A tyrosine on a helix of the target, a PadR-family DNA-binding transcriptional regulator from Actinomycetes, lay at the centre of the site, with a proline beside it and another a helical turn away. The starting binder was an 88-residue minibinder. All structures and outcomes here were predicted by computer, and none was tested experimentally.

Target sequence: MMMRPHHRNHHHRHRHGPFGGGGRSGRQRRGNVRAAVLSLLAERPMHGYEIIQEIARRTGGAWSPSPGSVYPTLQMLADEGLVSAVEEGGKKLFTLTERGRTEHTAPPWRDIDIQLDPADGELRTAVRLLGSAMEQISHAGTAEQKTRATELYNELRRKLYAILAEE

Starting binder: SFSEAIRELLRILKDDEDLDFETIADFLKSNGFEKLADRFEKAAESEDDDPKAEFVKEAIKDIIQIIKSAKDPKSAVESLKDFLQDMQ

Backbone model:
């Protein structure tokens, strides 16, 4: 799934190696946010932050949309009359309108779920956490710490290829 | 107005050389986000690599993205208000 690049005609060099920040280099999925929001609100009312968390949970971390994509999408859906909101404890709780229920479509992660298993989700999470740690070493590490981290990374890489060579 | 405040916030954030957590905290306090403003004030007192500073830096990135991703200024104001309310 994450192993299918869309573009083949570009530089082979990336600014960073497999750091955590590089995990979102795939295609933009603007239409998917709309479908995801509608599908989640069809299940129950949610706050904007809950929608963000739930998309990440449903996709095993494969898709963690930013507030910058979700909150404007919620406003657009409200302007279209597909969702409504009430104030609850100083926060907006979004719900699907009757029109929104009519226009509800299949959740976008259903296609992703066909290709995902729990091991894939756990692997992606582990890669993200490793990337975060390597980024911290790159940013704040001493030269000795960077050298030791490089040795660990190279050993890990060799061991991962050994796993793939097993039958 | 809140719209005018958002334009001023974007000007402050567009000068991307140094993030002034105190100025952003004052903006948040003036617009009714006192709990979030307190977090920004505490981040201004902390070390650059402190977790408080990292939270605030992430929040600033989200604010900028919300403003730039919105369809129009009215949408930007409502989206940002909703985001800030959820963070508080």
């Amino acid at each position: 799934m994450m192993m299918r690049p869309h573009h083949r005609n570009h530089h082979h060099r990336h600014r960073h190696g497999p750091f955590g920040g590089g995990g979102r280099s795939g295609r933009q999925r603007r239409g998917n946010v709309r479908a995801a929001v509608l599908s989640l609100l069809a299940e129950r009312p949610m706050h904007g932050y809950e929608i963000i968390q739930e998309i990440a949970r449903r996709t095993g971390g494969a898709w963690s949309p930013s507030p910058g994509s979700v909150y404007p999408t919620l406003q657009m859906l409200a302007d279209e009359g597909l969702v409504s909101a009430v104030e609850e404890g100083g926060k907006k709780l979004f719900t699907l309108t009757e029109r929104g229920r009519t226009e509800h479509t299949a959740p976008p992660w259903r296609d992703i779920d066909i290709q995902l298993d729990p091991a894939d989700g756990e692997l992606r999470t582990a890669v993200r956490l490793l990337g975060s740690a390597m980024e911290q070493i790159s940013h704040a590490g001493t030269a000795e710490q960077k050298t030791r981290a490089t040795e660990l990374y190279n050993e890990l890489r060799r061991k991962l290829y050994a796993i793939l060579a097993e039958e | 107005s809140f719209s005018e405040a958002i334009r001023e916030l974007l000007r402050i954030l567009k000068d991307d050389e140094d993030l002034d957590f105190e100025t952003i905290a004052d903006f948040l306090k003036s617009n009714g986000f006192e709990k979030l403003a307190d977090r920004f004030e505490k981040a201004a007192e902390s070390e650059d690599d402190d977790p408080k500073a990292e939270f605030v830096k992430e929040a600033i990135k989200d604010i900028i993205q919300i403003i730039k991703s919105a369809k129009d200024p009215k949408s930007a104001v409502e989206s940002l208000k909703d985001f800030l309310q959820d963070m508080q």

The binder's fourth helix laid Asp62, Gln65 and Ile66 along the target's Ser66, Pro67 and Gly68. Its fifth helix met the target's Tyr71 through Ser79, Asp82, Phe83 and Asp86, while Glu78 and Asp82 formed salt bridges with the target's Lys92.

With S69N present, the binder's predicted hold on the target tightened. On the fourth helix, the serine had only grazed the target's Gly68 and Pro72. Asparagine hydrogen-bonded to the Gly68 backbone and rested on Pro72, probably because its longer amide could reach the exposed main chain. The pose shifted, the binder's Ser79 left Pro72, and this mutant became the running best.

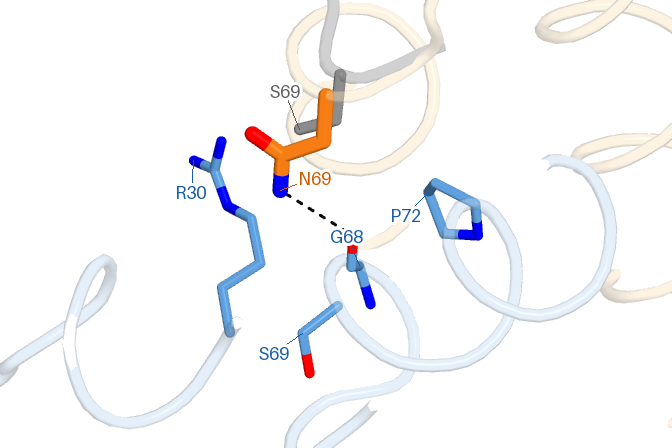
S69N near the target's Arg30, Gly68, Ser69 and Pro72, with the old side chain gray, the new one orange and target residues blue. Only one of the repeated predictions is pictured each time, with dashes for its possible hydrogen bonds; some don't hold up in repeat predictions, and the text doesn't count them.

For R11E/I12F/D18A, predicted affinity was similar to that of the running best. These positions, in the first helix and the following loop, had no lasting contact with the target before or after. The pose moved, and the changes were dropped.

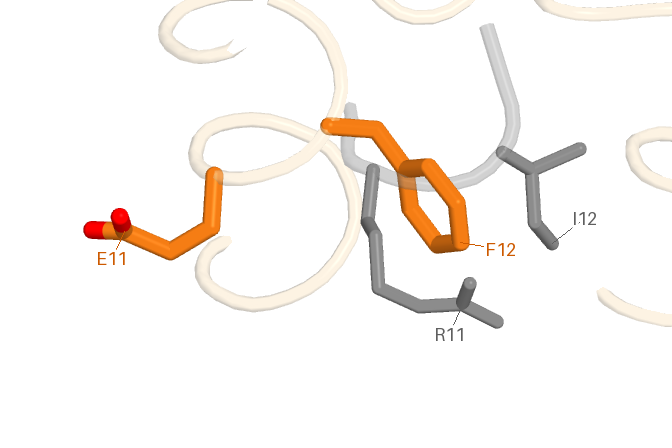
R11E and I12F, with no target residue near enough to draw.

Versus the running best, S79A was predicted to bind equally well. Alanine still leaned on the target's Tyr71 but lacked the hydroxyl that had bonded to its backbone. In the shifted pose, the binder's Asp82 gained a hydrogen bond to the target's Gln75, which may have compensated. Serine was retained.

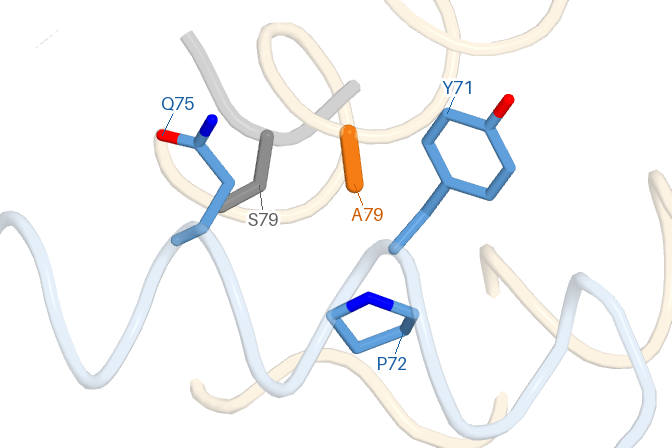
S79A beside the target's Tyr71, Pro72 and Gln75.

With E17W/E58I/I66H, computed affinity stayed where it was. Binder position 17, in a loop, remained clear of the target, and Ile58 lost the contact Glu58 had made with the target's His11. His66 kept the isoleucine's contact with Pro72 but not with Pro67. The binder adopted a different pose, so this said little about histidine in the earlier one. The mutant was set aside.

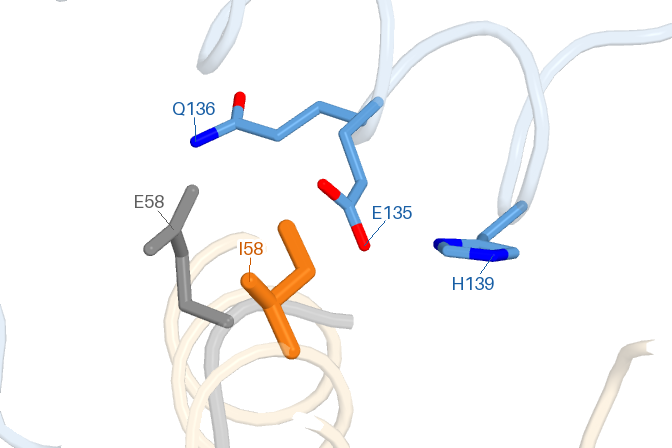
E58I with the target's Glu135, Gln136 and His139.

S75A/D82W/Q85E, all on the fifth helix, strengthened the modelled hold. Asp82 had touched the target's Tyr71 and paired with Lys92; tryptophan spread across Tyr71, Leu74, Gln75, Lys92 and Phe94, a largely nonpolar surface suited to a broad ring. Ala75 traded a hydrogen bond to the target's Asp79 for packing on Gln75, and Glu85 traded one to the Gly90 backbone for a salt bridge with Lys92. The pose shifted, and the binder lost Glu78's salt bridge and Ser79's hydrogen bond. All three changes were kept, though their separate shares were unresolved.

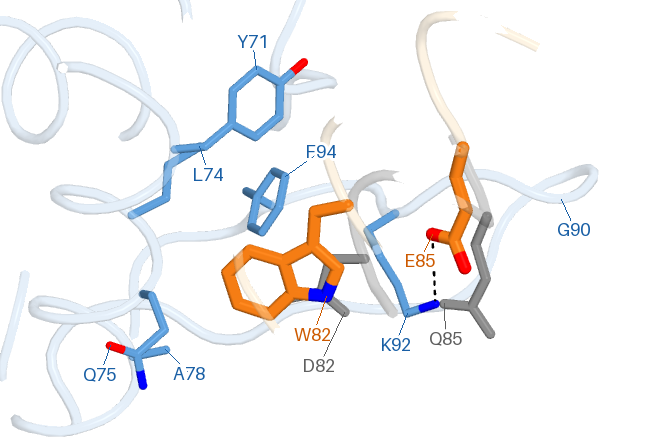
D82W and Q85E among the target's Tyr71, Leu74, Gln75, Gly90, Lys92 and Phe94.

The P73L mutant had higher predicted affinity than the running best and replaced it. Neither residue, at the start of the fifth helix, touched the target consistently. The pose shifted and the binder's Ile66 lost a contact with the target's Tyr71, so the contacts did not explain the gain.

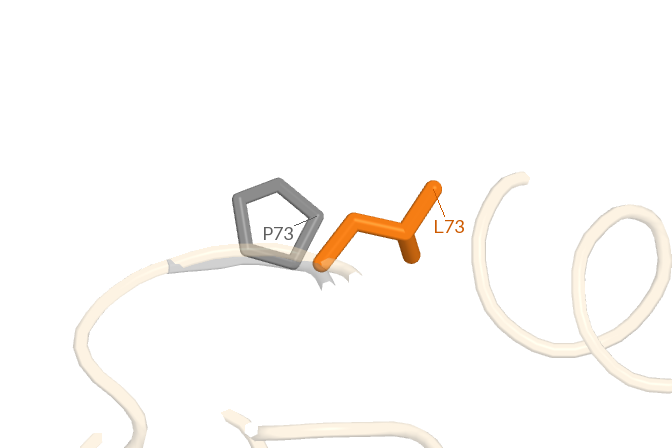
P73L, with no target residue within drawing distance.

Against the running best, the reversion W82D was predicted to bind worse. Aspartate regained its salt bridge with the target's Lys92, as did the binder's Glu78, but it left Leu74, Gln75 and Phe94. The binder's Ala75 and Glu78 also parted from Gln75, and Glu85 from Lys92. This single change suggested that covering the patch was worth more than placing a charge there. Tryptophan stayed.

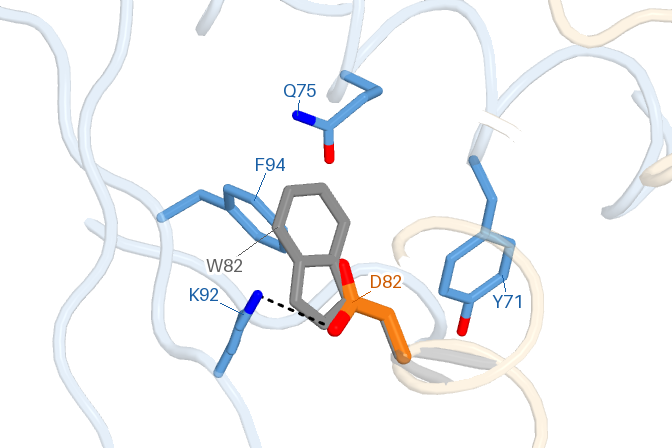
W82D beside the target's Tyr71, Gln75, Lys92 and Phe94.

With I66V/A70S/K71R, predicted affinity fell sharply. The shorter Val66 touched the target's Pro72 but no longer Pro67. In the binder's adjoining loop, Ser70 lost alanine's faint contact with Pro72, and Arg71 lost lysine's salt bridge to the target's Asp79. As the pose shifted, the binder's Phe55 and Ala59 met Pro67 and Phe55 also met Tyr49, but Asp62 and Asn69 lost their contacts. The fourth helix had apparently slipped, though no one change could be blamed. None was kept.

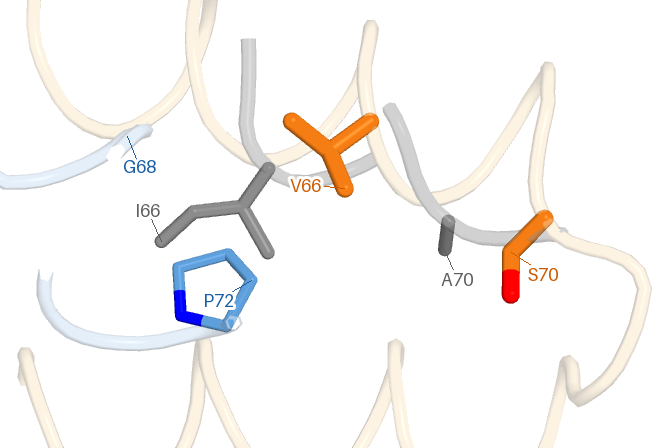
I66V and A70S near the target's Gly68 and Pro72.

Under D62L/I66L/E78N, the expected hold loosened greatly, and the mutant was discarded. The binder's Asp62 had lain on the target's Pro67, Ile66 had spanned Pro67 and Pro72, and Glu78 had hydrogen-bonded to Gln75. The mutant could not be placed reliably, so its contacts were unknown. Leucine's different branching or asparagine's shorter reach might have spoiled the fit.

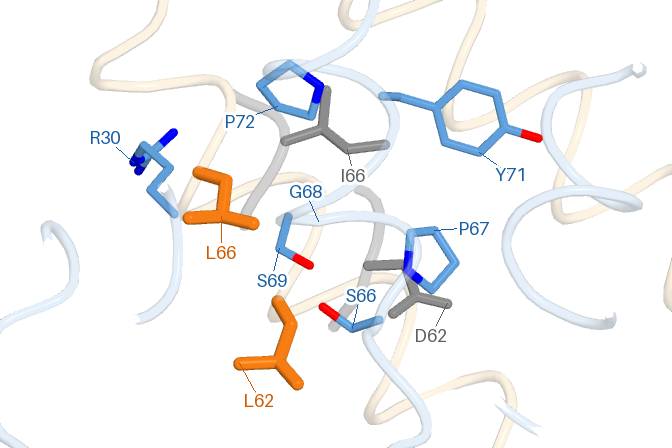
D62L and I66L laid onto the earlier pose, near the target's Pro67, Gly68, Tyr71 and Pro72.

For D62E/I66Q/N69S, computed affinity was far lower, and no trustworthy pose emerged. The changes lengthened the binder's acid beside Pro67, put a polar amide against the target's prolines, and removed Asn69, which in the running best hydrogen-bonded to the target's Arg30 as well as Gly68. Losing Asn69 plausibly contributed, given the earlier gain from S69N. The running best stood.

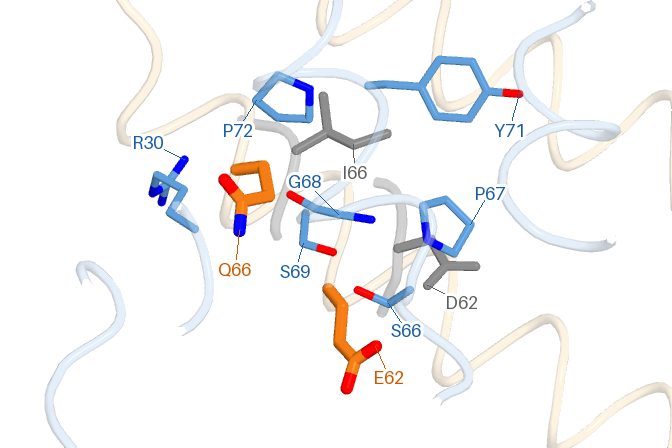
D62E and I66Q overlaid on the earlier pose, with the target's Arg30, Pro67, Gly68 and Pro72.

Compared with the running best, D62A/E78Q/D86V was predicted to bind far worse and was rejected. Three binder acids went at once, including Asp86, which had rested on the target's Tyr49 and Tyr71 and hydrogen-bonded to the former's backbone and to Tyr71. Valine's side chain could make neither bond. With no dependable pose, however, the loss could not be separated from that of Asp62 at Pro67 or Glu78 at Gln75.

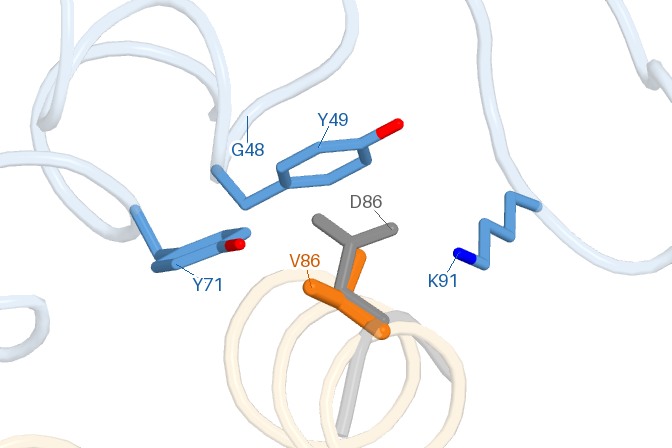
D86V set onto the earlier pose, beside the target's Gly48, Tyr49, Tyr71 and Lys91.

With F83Y, modelled affinity held steady. Either ring on the fifth helix sat against the target's Pro67 and Tyr71, and the added hydroxyl made no new bond. The binder's Gln65 picked up a contact with Gly68, but the running best was unchanged.

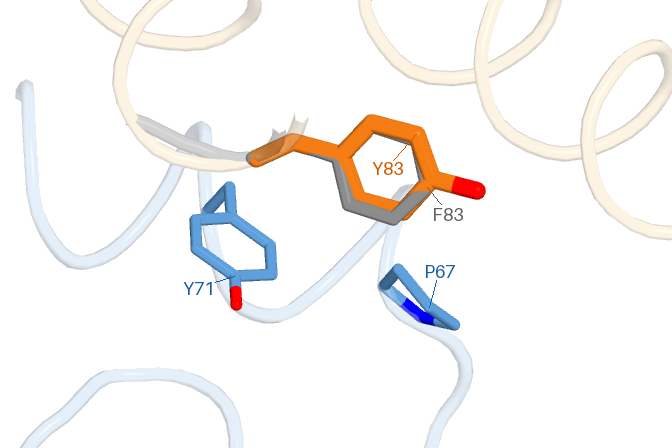
F83Y against the target's Pro67 and Tyr71.

Given I24V/A70S/F83Y, the predicted hold tightened, and all three changes were carried forward. Binder position 24, in the second helix, stayed off the target; Ser70 brushed Pro72 as alanine had; and Tyr83 kept phenylalanine's partners. The pose shifted, but the contacts offered no explanation. Since F83Y alone had been neutral, the other changes or the combination probably mattered.

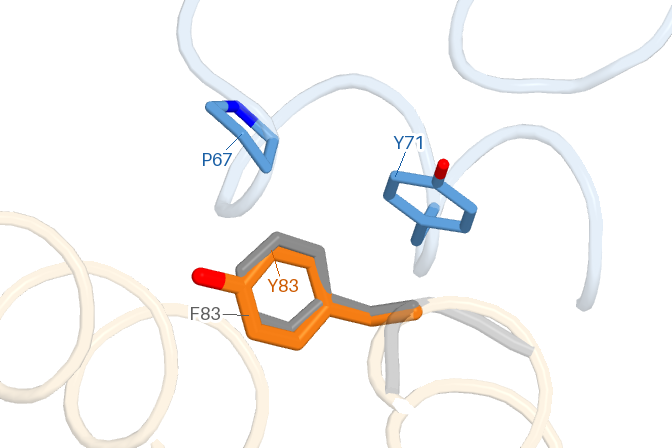
F83Y shown with the target's Pro67 and Tyr71.

The K74Y mutant matched the running best in predicted affinity and was not adopted. Early in the fifth helix, lysine had only skimmed the target's Gln75 and Asp79, and tyrosine skimmed Gln75 alone. Neither seemed to contribute much.

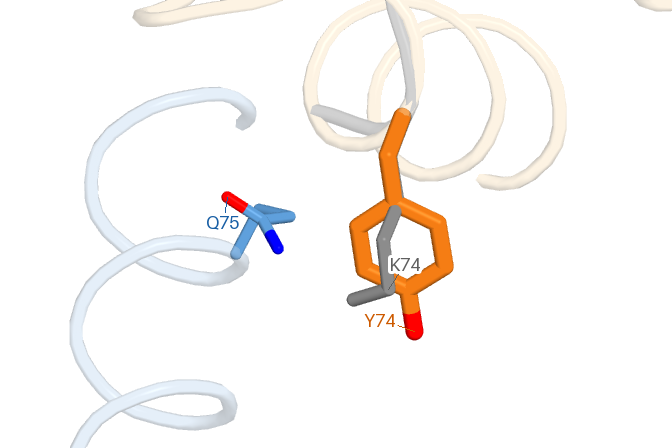
K74Y near the target's Gln75.

Relative to the running best, S70N/E78V/E85Q was expected to bind worse. The pose shifted and the binder's Asn70 settled more firmly on the target's Pro72, but Val78 replaced a hydrogen bond to Gln75 with simple packing. Neutral Gln85 gave up the salt bridge to Lys92 and only grazed Gly90, Lys91 and Lys92. The lost polar bonds were a plausible cost, though neither was tested alone. The changes were dropped.

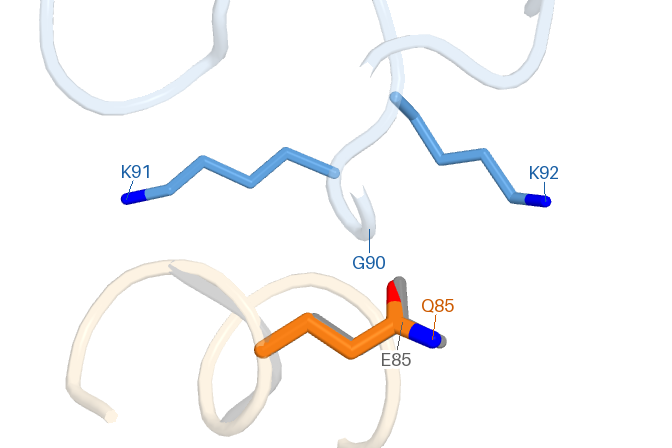
E85Q beside the target's Gly90, Lys91 and Lys92.

With Q65E/D72S/S79A, computed affinity remained level, and the running best was retained. The binder's Glu65 kept glutamine's contact with the target's Gly68 and added a hydrogen bond to Ser66, without evident benefit. Loop position 72 stayed clear of the target, and Ala79 leaned on Tyr71 as serine had.

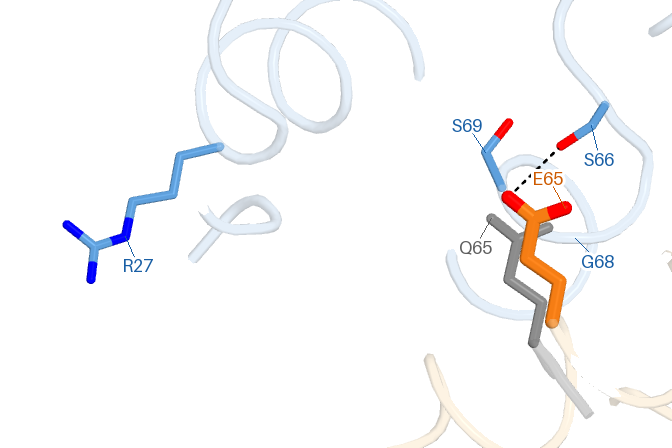
Q65E near the target's Arg27, Ser66, Gly68 and Ser69.

The best design overall thus carried I24V/S69N/A70S/P73L/S75A/D82W/F83Y/Q85E. It had a confidently modelled interface and was predicted to bind far better than the starting binder.

Final binder: SFSEAIRELLRILKDDEDLDFETVADFLKSNGFEKLADRFEKAAESEDDDPKAEFVKEAIKDIIQIIKNSKDLKAAVESLKWYLEDMQ

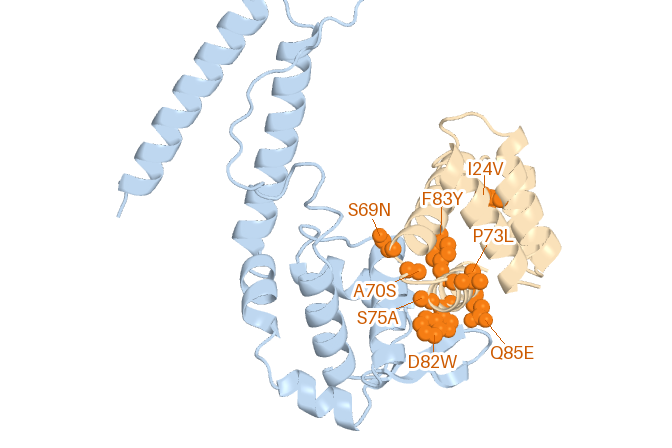
The final complex, with the target pale blue, the binder pale orange and side chains that differ from the start as orange spheres.

The predictions favored a binder that surrounded the target's Tyr71. The clearest preferences were tryptophan over aspartate at binder position 82, covering the surface from Tyr71 to Phe94, and asparagine over serine at 69, reaching the Gly68 backbone and Pro72. Position 83 took either phenylalanine or tyrosine against Pro67 and Tyr71, and 79 took either small residue, serine or alanine. Leucine was favored over proline at 73, for reasons the contacts did not reveal.

On evidence from combined changes only, the predictions also favored keeping the binder's Asp62 on Pro67, Ile66 across both prolines, Ala75 and Glu78 at Gln75, Glu85 paired with Lys92, and Asp86 bonded to Tyr49 and Tyr71. The things to avoid were trading the large ring at 82 for a salt bridge and replacing several of these contact residues at once, especially in sets that included Asp62.